# Designing an antibody Fv against a Belliella kenyensis transcriptional regulator

The target is a winged helix-turn-helix transcriptional regulator from Belliella kenyensis, possibly just one domain of it.

Target sequence: MKSNHGHFKIQSNWISYNDTQKKILQHLFYHNQATISELVEVTGINDKTVRLYLNQFIDNEKVIDRLSDKQRDKNAKYAFKKL

Starting Fv, numbered sequentially along each chain: VH: EVQLQESGPSLVKPSQTLSLTCSVTGDSITSLPWSWIRKFPGNKLEYMGYIMRRGSADYHPSLKSRISITRDTSKNQYYLQLNSVTTEDTATYYCASDHADVWGAGTTVTVSS VL: DIVLTQSPATLSVTPGDSVSLSCRASQSVIGFLHWYQQKSHESPRLLIKYASERVSGIPSRFSGSGSGTDFTLSINSVETEDFGMYFCQQAAKSPTTFGGGTKLEIK

In silico complex, binder last:
């Protein structure tokens, strides 16, 4: 069962996200996790911009985790943070 | 502009397999996920499943044992097969694009002896 | 599965009235909730995506609000072309599900 804390924070900020951000969040919510490649595919935007949004979710809002110990893991998965 | 058109039989007998085709124009079948949605008599909508850009499919759990969604990229078409139909499968069947923002016109299929 | 309960089932109004259609989810869908209109003999048309984003070409009298479990489609000053069925859809969890619909009809 997923944590409601991260979901509540996304819910309270919902109107401030752009369409691309919402597509990323929807995909992670629906599929539980995704790689950068999968998120590029679903959004249609480049790798750099997808990484920028993910870093904002990770660092600023603290609602997403990167599921890899390696700094340069192209297969790293991203998922909503659990409490 | 993306356009979708369903084709297939309008009448299928119980226990047979319902087979429908969605022809896609204006975009490549591999550029988006594509879905099948049906509307029962009484206006109830059911999302049946979709095929991903990479070619794998995800299905409604209640249909998983008898549904198949496949595609033919050379024809720019994707397909619905629904096995072992009953009269409860009588519905209008729609194909639709990613997020269901573009729908085909729909094809009504009656399952009857 | 996430159940979406739409109310009322039927809403009878006079053109010019303002109305609100309700969609309630059995568990939180955050903002992954879409609204469709379907007129007689037509395919569904996407009106609102992600709870509140009006799709290009949809008149401004349509608006969506809500988050979590409670969502509303509002039509400010209903026009004669607005009569028909309205469905909500959640895209938060597999399987994607629809509400039972609200029929908007002329009084």
């Amino acid at each position: 069962m997923k944590s409601n804390h991260g979901h509540f924070k996304i819910q309270s900020n919902w109107i401030s996200y752009n369409d691309t951000q919402k597509k990323i969040l929807q995909h992670l919510f629906y599929h539980n996790q995704a790689t950068i490649s999968e998120l590029v595919e679903v959004t249609g935007i480049n790798d750099k911009t997808v990484r920028l949004y993910l870093n904002q979710f990770i660092d600023n809002e603290k609602v997403i985790d990167r599921l890899s110990d390696k700094q340069r893991d192209k297969n790293a998965k991203y998922a909503f943070k659990k409490l | 502009e993306v356009q979708l058109q369903e084709s297939g039989p309008s009448l299928v007998k119980p226990s047979q397999t319902l087979s429908l085709t969605c022809s896609v124009t204006g975009d490549s079948i591999t550029s988006l996920p594509w879905s099948w949605i049906r509307k029962f008599p009484g206006n109830k909508l059911e999302y049946m499943g979709y095929i991903m850009r990479r070619g794998s499919a995800d299905y409604h759990p209640s249909l998983k044992s008898r549904i198949s969604i496949t595609r033919d990229t050379s024809k720019n078409q994707y397909y619905l097969q629904l096995n072992s139909v009953t009269t409860e499968d009588t519905a209008t069947y729609y194909c639709a694009s990613d997020h269901a923002d573009v729908w085909g016109a729909g094809t009504t299929v009656t399952v009857s002896s | 599965d996430i159940v979406l309960t739409q109310s009322p089932a039927t809403l009878s109004v006079t053109p010019g009235d303002s109305v609100s259609l309700s969609c309630r989810a059995s568990q939180s869908v955050i903002g992954f909730l879409h609204w469709y209109q379907q007129k007689s003999h037509e395919s569904p048309r996407l009106l609102i995506k992600y709870a509140s984003e009006r799709v290009s070409g949809i008149p401004s009298r349509f608006s969506g609000s809500g988050s979590g479990t409670d969502f509303t489609l509002s039509i400010n000053s209903v026009e004669t072309e607005d009569f028909g069925m309205y469905f909500c859809q959640q895209a938060a969890k597999s399987p994607t599900t629809f509400g039972g619909g609200t029929k908007l009809e002329i009084k």

All structures and binding changes described here come from computational prediction, not from measurement.

1. Is the variant with heavy-chain R54Q + light-chain Y50R predicted to be a better binder than the starting design? No, it is predicted to be far worse. At the start, heavy-chain Arg54 in CDR-H2 forms a salt bridge with the target's Glu41. Light-chain Tyr50 in CDR-L2 lies against target Trp14, Lys22 and Gln26, with a backbone hydrogen bond to Trp14. The variant has no reliable modelled pose. Glutamine cannot form the salt bridge, and arginine would put a positive charge near Lys22, so either change could be responsible. The starting design remains the incumbent, the best so far.

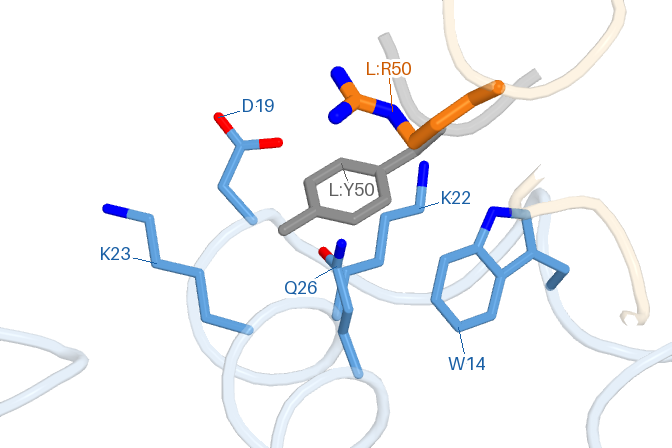
Light-chain Y50R near target Trp14, Asp19, Lys22, Lys23 and Gln26, with the old side chain in gray, the new one in orange and target residues in blue. Each close-up shows one of several predicted models, with close polar atoms joined by dashes; the discussion ignores those that don't recur across predictions.

2. After light-chain I30N + K93G, does the Fv bind more or less avidly? Less avidly, the prediction says. Ile30 in CDR-L1 nestles among the target's His7, Ile10, Gln11, Trp14 and Phe29. Asn30 hydrogen-bonds to the target backbone at Phe8 and Ile10 and rests against Lys9 and Phe29. CDR-L3 position 93 only grazes target Tyr30 as either lysine or glycine. A few contacts appear elsewhere, but the salt bridge from light-chain Lys49 to target Asp19 goes. A polar amide may be a poor substitute for isoleucine in this partly hydrophobic patch. The incumbent stays.

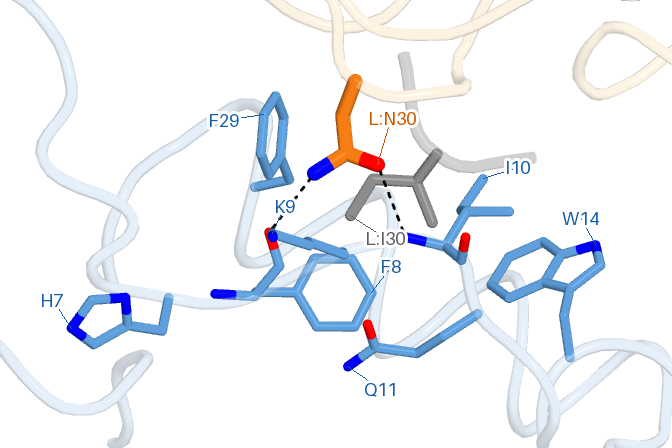
Light-chain I30N with target His7, Phe8, Lys9, Ile10, Gln11, Trp14 and Phe29.

3. Does light-chain E53Q + P95V make this a better binder? No, a worse one, as modelled. Glu53 in CDR-L2 forms a salt bridge with target Lys22 but also sits near the like-charged Asp19. Gln53 hydrogen-bonds to both, and light-chain Tyr50 gains a hydrogen bond to target Gln26. CDR-L3 position 95 hardly reaches target Tyr30 before or after. The salt bridge may be worth more than the relief from repulsion, or the loop may need its proline. Neither change is kept.

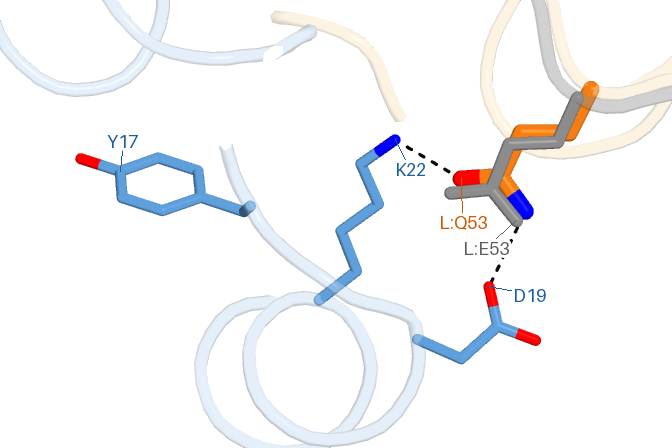
Light-chain E53Q beside target Tyr17, Asp19 and Lys22.

4. Does heavy-chain R54W + light-chain F32Y improve binding? No, predicted binding falls sharply. Phe32 in CDR-L1 is surrounded by the target's Trp14, Leu25, Gln26 and Phe29, and the variant cannot be placed with confidence. Tyrosine's hydroxyl may find no room or partner in that largely nonpolar site. Tryptophan also removes the charge facing target Glu41, so the causes cannot be separated. The incumbent holds.

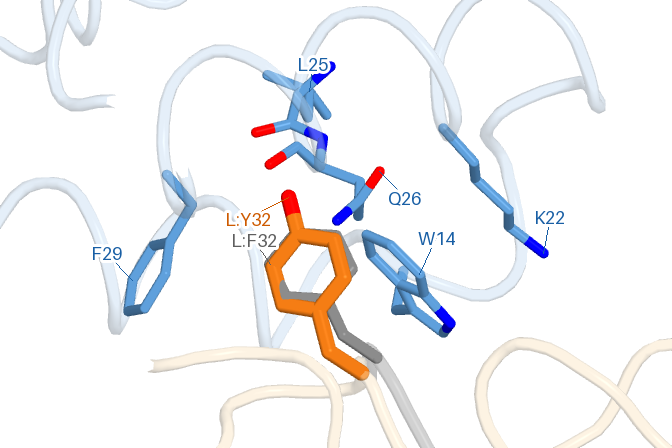
Light-chain F32Y, with the variant laid onto the earlier design's pose, among target Trp14, Lys22, Leu25, Gln26 and Phe29.

5. Might light-chain G31A + S94E make the Fv a weaker binder? Yes, it is predicted to be weaker. Ala31 in CDR-L1 presses on target Trp14, which glycine only brushed, and Glu94 in CDR-L3 lies against target Tyr30 as serine did. Light-chain Ala92 gains a backbone hydrogen bond with Tyr30. However, light-chain Ile30 and Tyr50 each lose an interaction with Trp14, the Lys49 bridge to target Asp19 breaks, and heavy-chain Arg53 nears the like-charged target Lys23. The contacts do not single out a cause, and both changes are dropped.

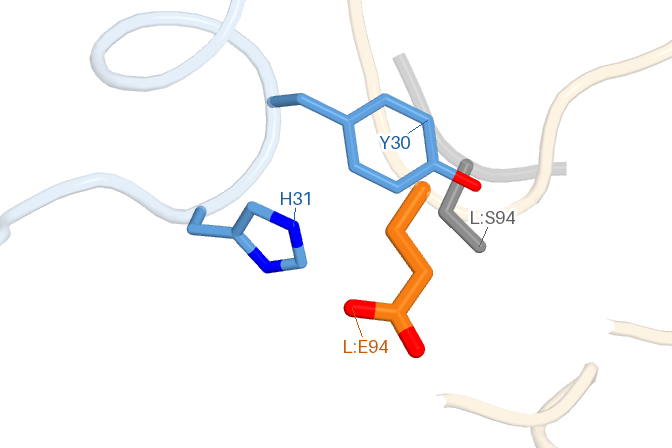
Light-chain S94E next to target Tyr30 and His31.

6. Is the light-chain F32S + Y50R variant predicted to be the better binder? No, it is predicted to be much worse, and no dependable pose emerges. Both original rings contact the target's Trp14 and Gln26. Serine is too small to fill the space of phenylalanine, and arginine again brings a positive charge toward target Lys22. Losing both rings probably removes much of the packing at the center of the interface. The incumbent stays.

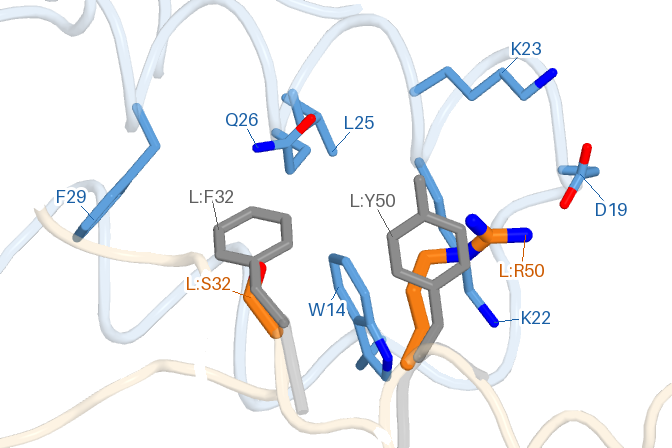
Light-chain Y50R and F32S, with the variant laid onto the earlier design's pose, near target Trp14, Asp19, Lys22, Lys23, Leu25, Gln26 and Phe29.

7. After heavy-chain R54P + light-chain K49R, is binding tighter or looser? It is predicted to be looser. In the light-chain framework, Arg49 keeps the salt bridge that lysine made with target Asp19. Heavy-chain Pro54 makes no consistent contact with the target, giving up arginine's packing and charge pairing with Glu41. That loss is the likelier explanation, although proline may also strain the loop. Neither change is carried forward.

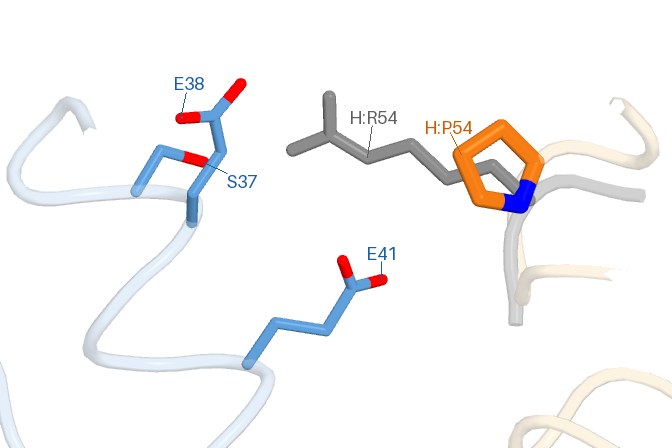
Heavy-chain R54P near target Ser37, Glu38 and Glu41.

8. Does light-chain Y50I + A91L make a better binder? No, a far worse one in the prediction, with no trustworthy pose. In the incumbent, Ala91 in CDR-L3 hydrogen-bonds to target Gln26 through its backbone, which leucine could in principle also do. Isoleucine at 50 is hydrophobic but lacks the flat ring that lies against target Trp14 and Lys22. Shape may therefore matter there, though crowding by Leu91 cannot be excluded. The incumbent is unchanged.

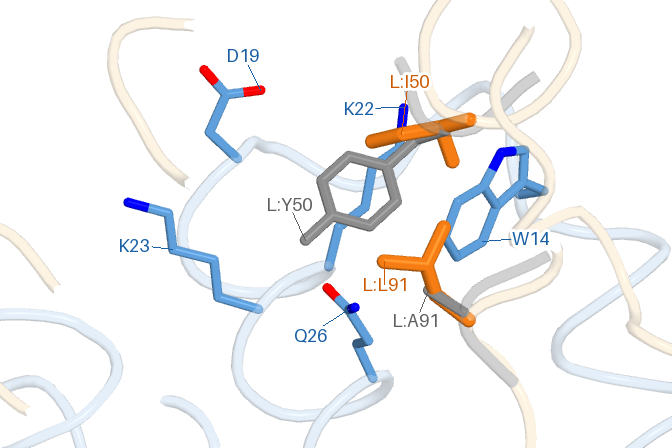
Light-chain Y50I and A91L with target Trp14, Asp19, Lys22, Lys23 and Gln26.

9. Does light-chain G31I + F32H help the Fv bind? No, computed binding drops steeply, and the pose becomes uncertain. Histidine keeps a ring at 32, but one smaller and more polar than the phenylalanine that meets target Trp14, Leu25, Gln26 and Phe29. Isoleucine adds branched bulk where glycine scarcely reached Trp14. Together with rounds 4 and 6, this suggests that position 32 needs a nonpolar ring, although each test includes a second change. The pair is discarded.

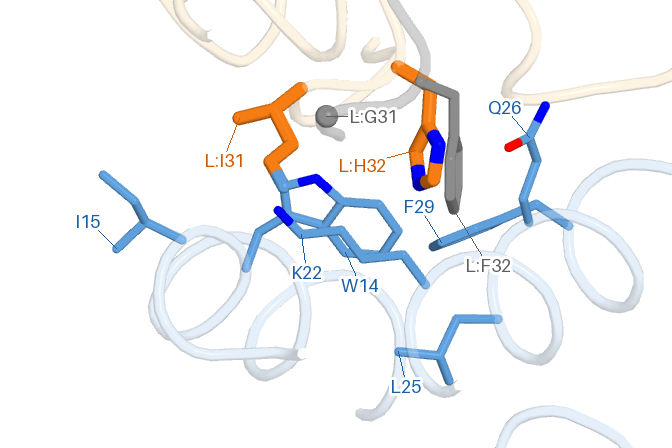
Light-chain F32H and G31I among target Trp14, Ile15, Lys22, Leu25, Gln26 and Phe29.

10. Would light-chain Y50L + K93I weaken binding? Yes, the variant is predicted to be far weaker, and its placement is unreliable. Lys93 has only a glancing contact with target Tyr30, and removing it in round 2 leaves a pose intact. Suspicion thus falls mainly on the loss of Tyr50: leucine, like isoleucine, seems unable to stand in for its ring against target Trp14 and Lys22. The starting design is still the incumbent.

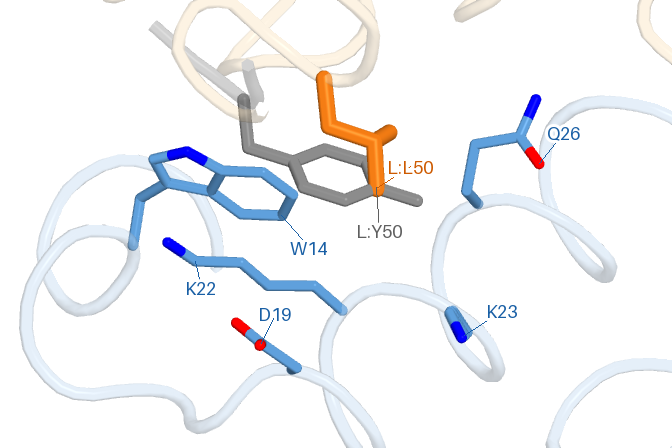
Light-chain Y50L near target Trp14, Asp19, Lys22, Lys23 and Gln26.

11. Is the light-chain G31Q + A91D variant predicted to be the better binder? Yes, it is predicted to be better. Gln31 lies against target Trp14, which glycine barely reached. Asp91 retains the backbone hydrogen bond to target Gln26 and adds packing on Gln26 and Tyr30. Light-chain Ser28 gains a hydrogen bond to target His7, and Ala92 a backbone one with Tyr30. The same Ile30, Lys49 and Tyr50 interactions lapse as in round 5, so they appear dispensable. Fuller packing is a plausible reason for the gain, though neither change can take the credit alone. This variant becomes the incumbent.

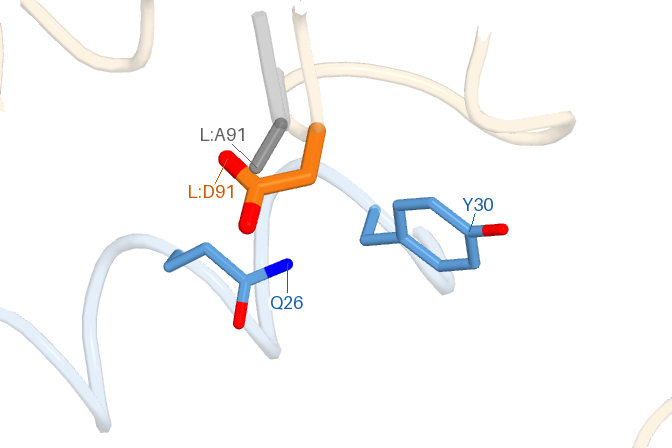
Light-chain A91D beside target Gln26 and Tyr30.

12. After heavy-chain R54N + light-chain Y50T, does the Fv bind more or less avidly? Much less avidly, according to the prediction, which settles on no firm pose. In the new incumbent, heavy-chain Arg54 contacts target Glu41 through packing and a backbone hydrogen bond, while light-chain Tyr50 still covers target Trp14 and Lys22. Both replacements are shorter, and threonine probably leaves much of the ring's space empty. Neither is kept.

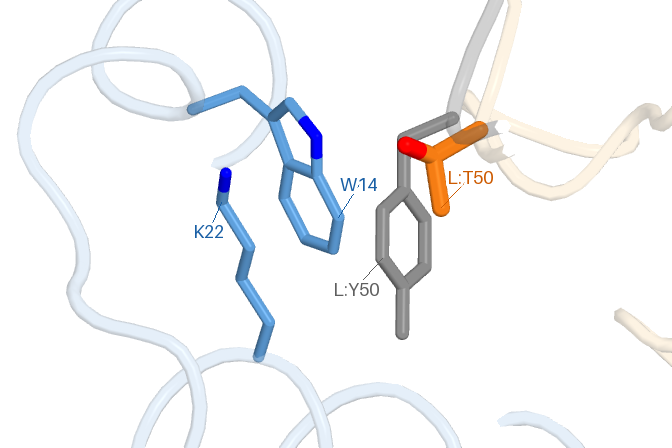
Light-chain Y50T with target Trp14 and Lys22.

13. Does light-chain D91Y + P95F make this a better binder? No, it is modelled as a worse one. Tyr91 makes the same kinds of contact with target Gln26 and Tyr30 as aspartate, and Phe95 remains as marginal to Tyr30 as proline. Elsewhere, light-chain Thr96 loses a hydrogen bond to Tyr30, and heavy-chain Met52 comes away from target Glu41. Two large rings, or the loss of proline as in round 3, may distort CDR-L3. The round 11 design stays.

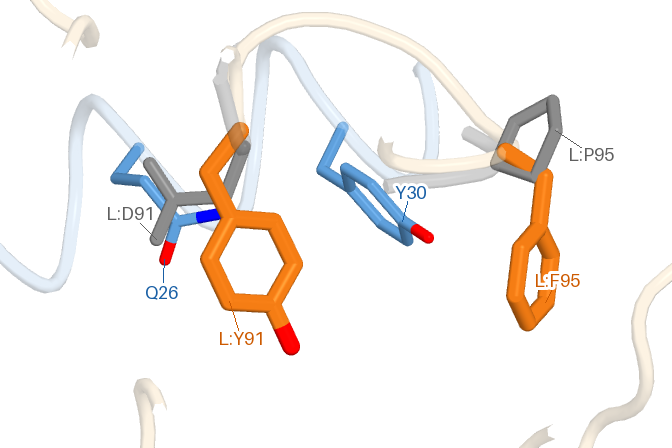
Light-chain D91Y and P95F near target Gln26 and Tyr30.

14. Does light-chain S28D + I30R strengthen binding? No, predicted binding is far poorer, with no convincing pose. In the incumbent's CDR-L1, Ser28 hydrogen-bonds to target His7, and Ile30 fits among His7, Ile10, Gln11 and Phe29. Both become charged. As with asparagine in round 2, the result suggests that position 30 prefers a hydrophobic side chain, though Asp28 may contribute. The incumbent holds.

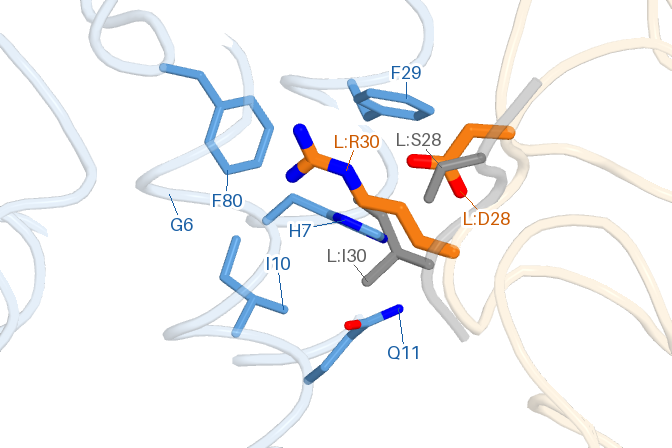
Light-chain I30R and S28D with target Gly6, His7, Ile10, Gln11, Phe29 and Phe80.

15. Might light-chain Y50G + D91L make the Fv a weaker binder? Yes, a far weaker one by prediction, and its position on the target is unresolved. Glycine removes the whole side chain that covers target Trp14 and Lys22, while leucine replaces the aspartate against target Gln26 and Tyr30. Every variant lacking Tyr50 has fared this way, so the round says little about leucine at 91. Both changes are dropped.

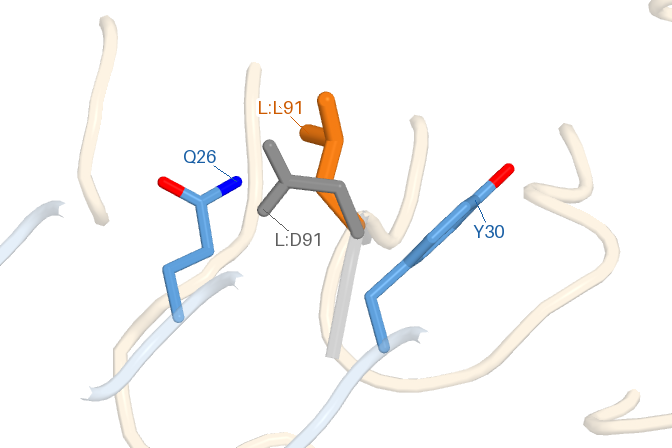
Light-chain D91L beside target Gln26 and Tyr30.

16. Is the light-chain D91V + A92L variant predicted to be the better binder? Yes, it is predicted to improve on the incumbent. Val91 keeps the backbone hydrogen bond and packing at target Gln26 but leaves Tyr30, so aspartate's charge appears unnecessary. Leu92 keeps the backbone bond with Tyr30 and adds a nonpolar contact with target Phe29. The salt bridges to target Glu41 and Asp19 return, and light-chain Thr96 packs against Tyr30, while CDR-L1 and framework Ser67 give up some contact with target His7, Ile10 and Gln11. Hydrophobic packing at Phe29 may help, but the changes are not tested apart. Both enter the incumbent.

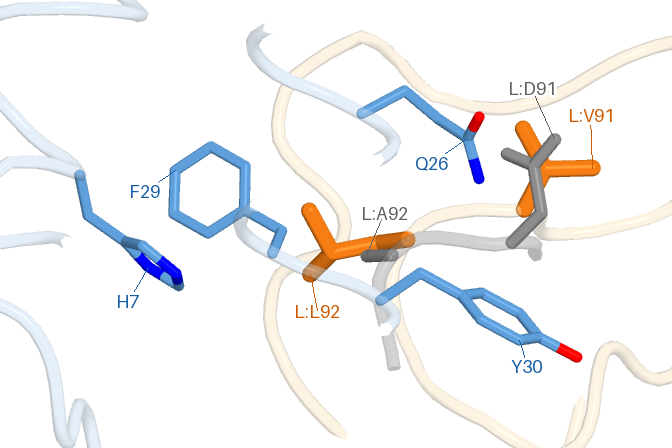
Light-chain A92L and D91V with target His7, Gln26, Phe29 and Tyr30.

17. After light-chain V91I + S94N, does the Fv bind more or less avidly? More avidly, the prediction indicates. Ile91 preserves valine's contacts with target Gln26 using a slightly larger side chain. Asn94 lies against target Tyr30 as serine did and adds a hydrogen bond to it, and light-chain Ile30 regains target Ile10. The new bond and a snugger fit could each contribute. This variant becomes the incumbent.

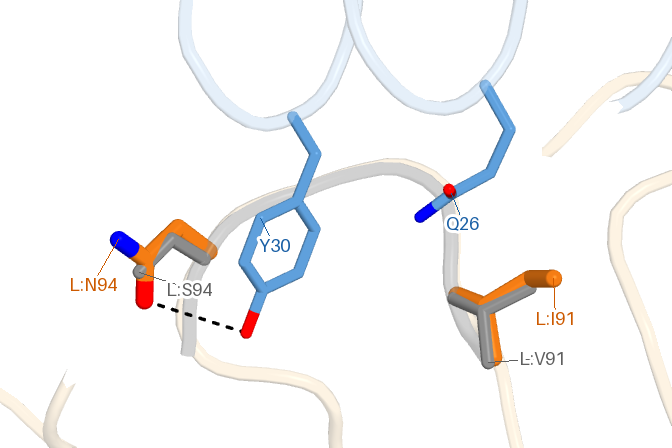
Light-chain V91I and S94N next to target Gln26 and Tyr30.

The round 17 design is the best overall. It carries light-chain G31Q + A91I + A92L + S94N, has a confidently modelled interface, and is predicted to bind far better than the start.

Final sequence: VH: EVQLQESGPSLVKPSQTLSLTCSVTGDSITSLPWSWIRKFPGNKLEYMGYIMRRGSADYHPSLKSRISITRDTSKNQYYLQLNSVTTEDTATYYCASDHADVWGAGTTVTVSS VL: DIVLTQSPATLSVTPGDSVSLSCRASQSVIQFLHWYQQKSHESPRLLIKYASERVSGIPSRFSGSGSGTDFTLSINSVETEDFGMYFCQQILKNPTTFGGGTKLEIK

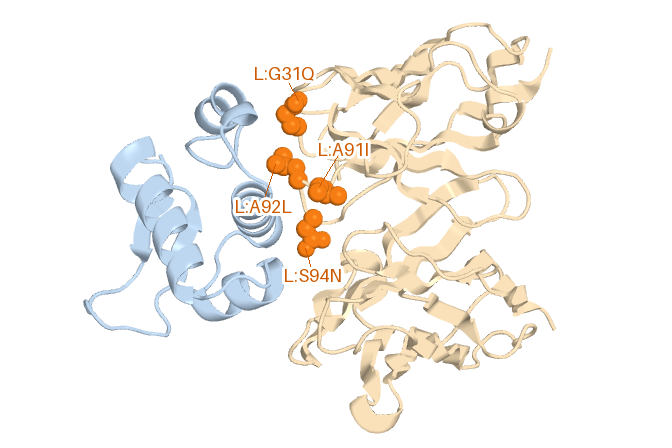
The whole final complex, with the target in pale blue, the binder in pale orange and the side chains that differ from the start as orange spheres.

Because every round pairs two changes, what this target wants is inferred from patterns. The predictions favor a light-chain core of Phe32 against target Trp14, Leu25, Gln26 and Phe29, Tyr50 over Trp14 and Lys22, and hydrophobic Ile30 by Ile10 and Phe29. Next to it, Gln31 adds packing on Trp14. In CDR-L3 they favor a medium-sized side chain such as isoleucine at 91 against target Gln26, leucine at 92 against Phe29, and a neutral hydrogen-bonding asparagine at 94, which joins Thr96 at Tyr30.

Around the edges, the predictions favor keeping light-chain Glu53 opposite target Lys22, a positive residue at light-chain 49 opposite Asp19, and heavy-chain Arg53 and Arg54 at Glu41. Heavy-chain Tyr50 also hydrogen-bonds to target His31, though it is never varied. Above all, the predictions argue against replacing light-chain Phe32 or Tyr50, even with tyrosine at 32. They also disfavor polar or charged residues at light-chain 30 and, more tentatively, a large ring at 91 or the loss of Pro95.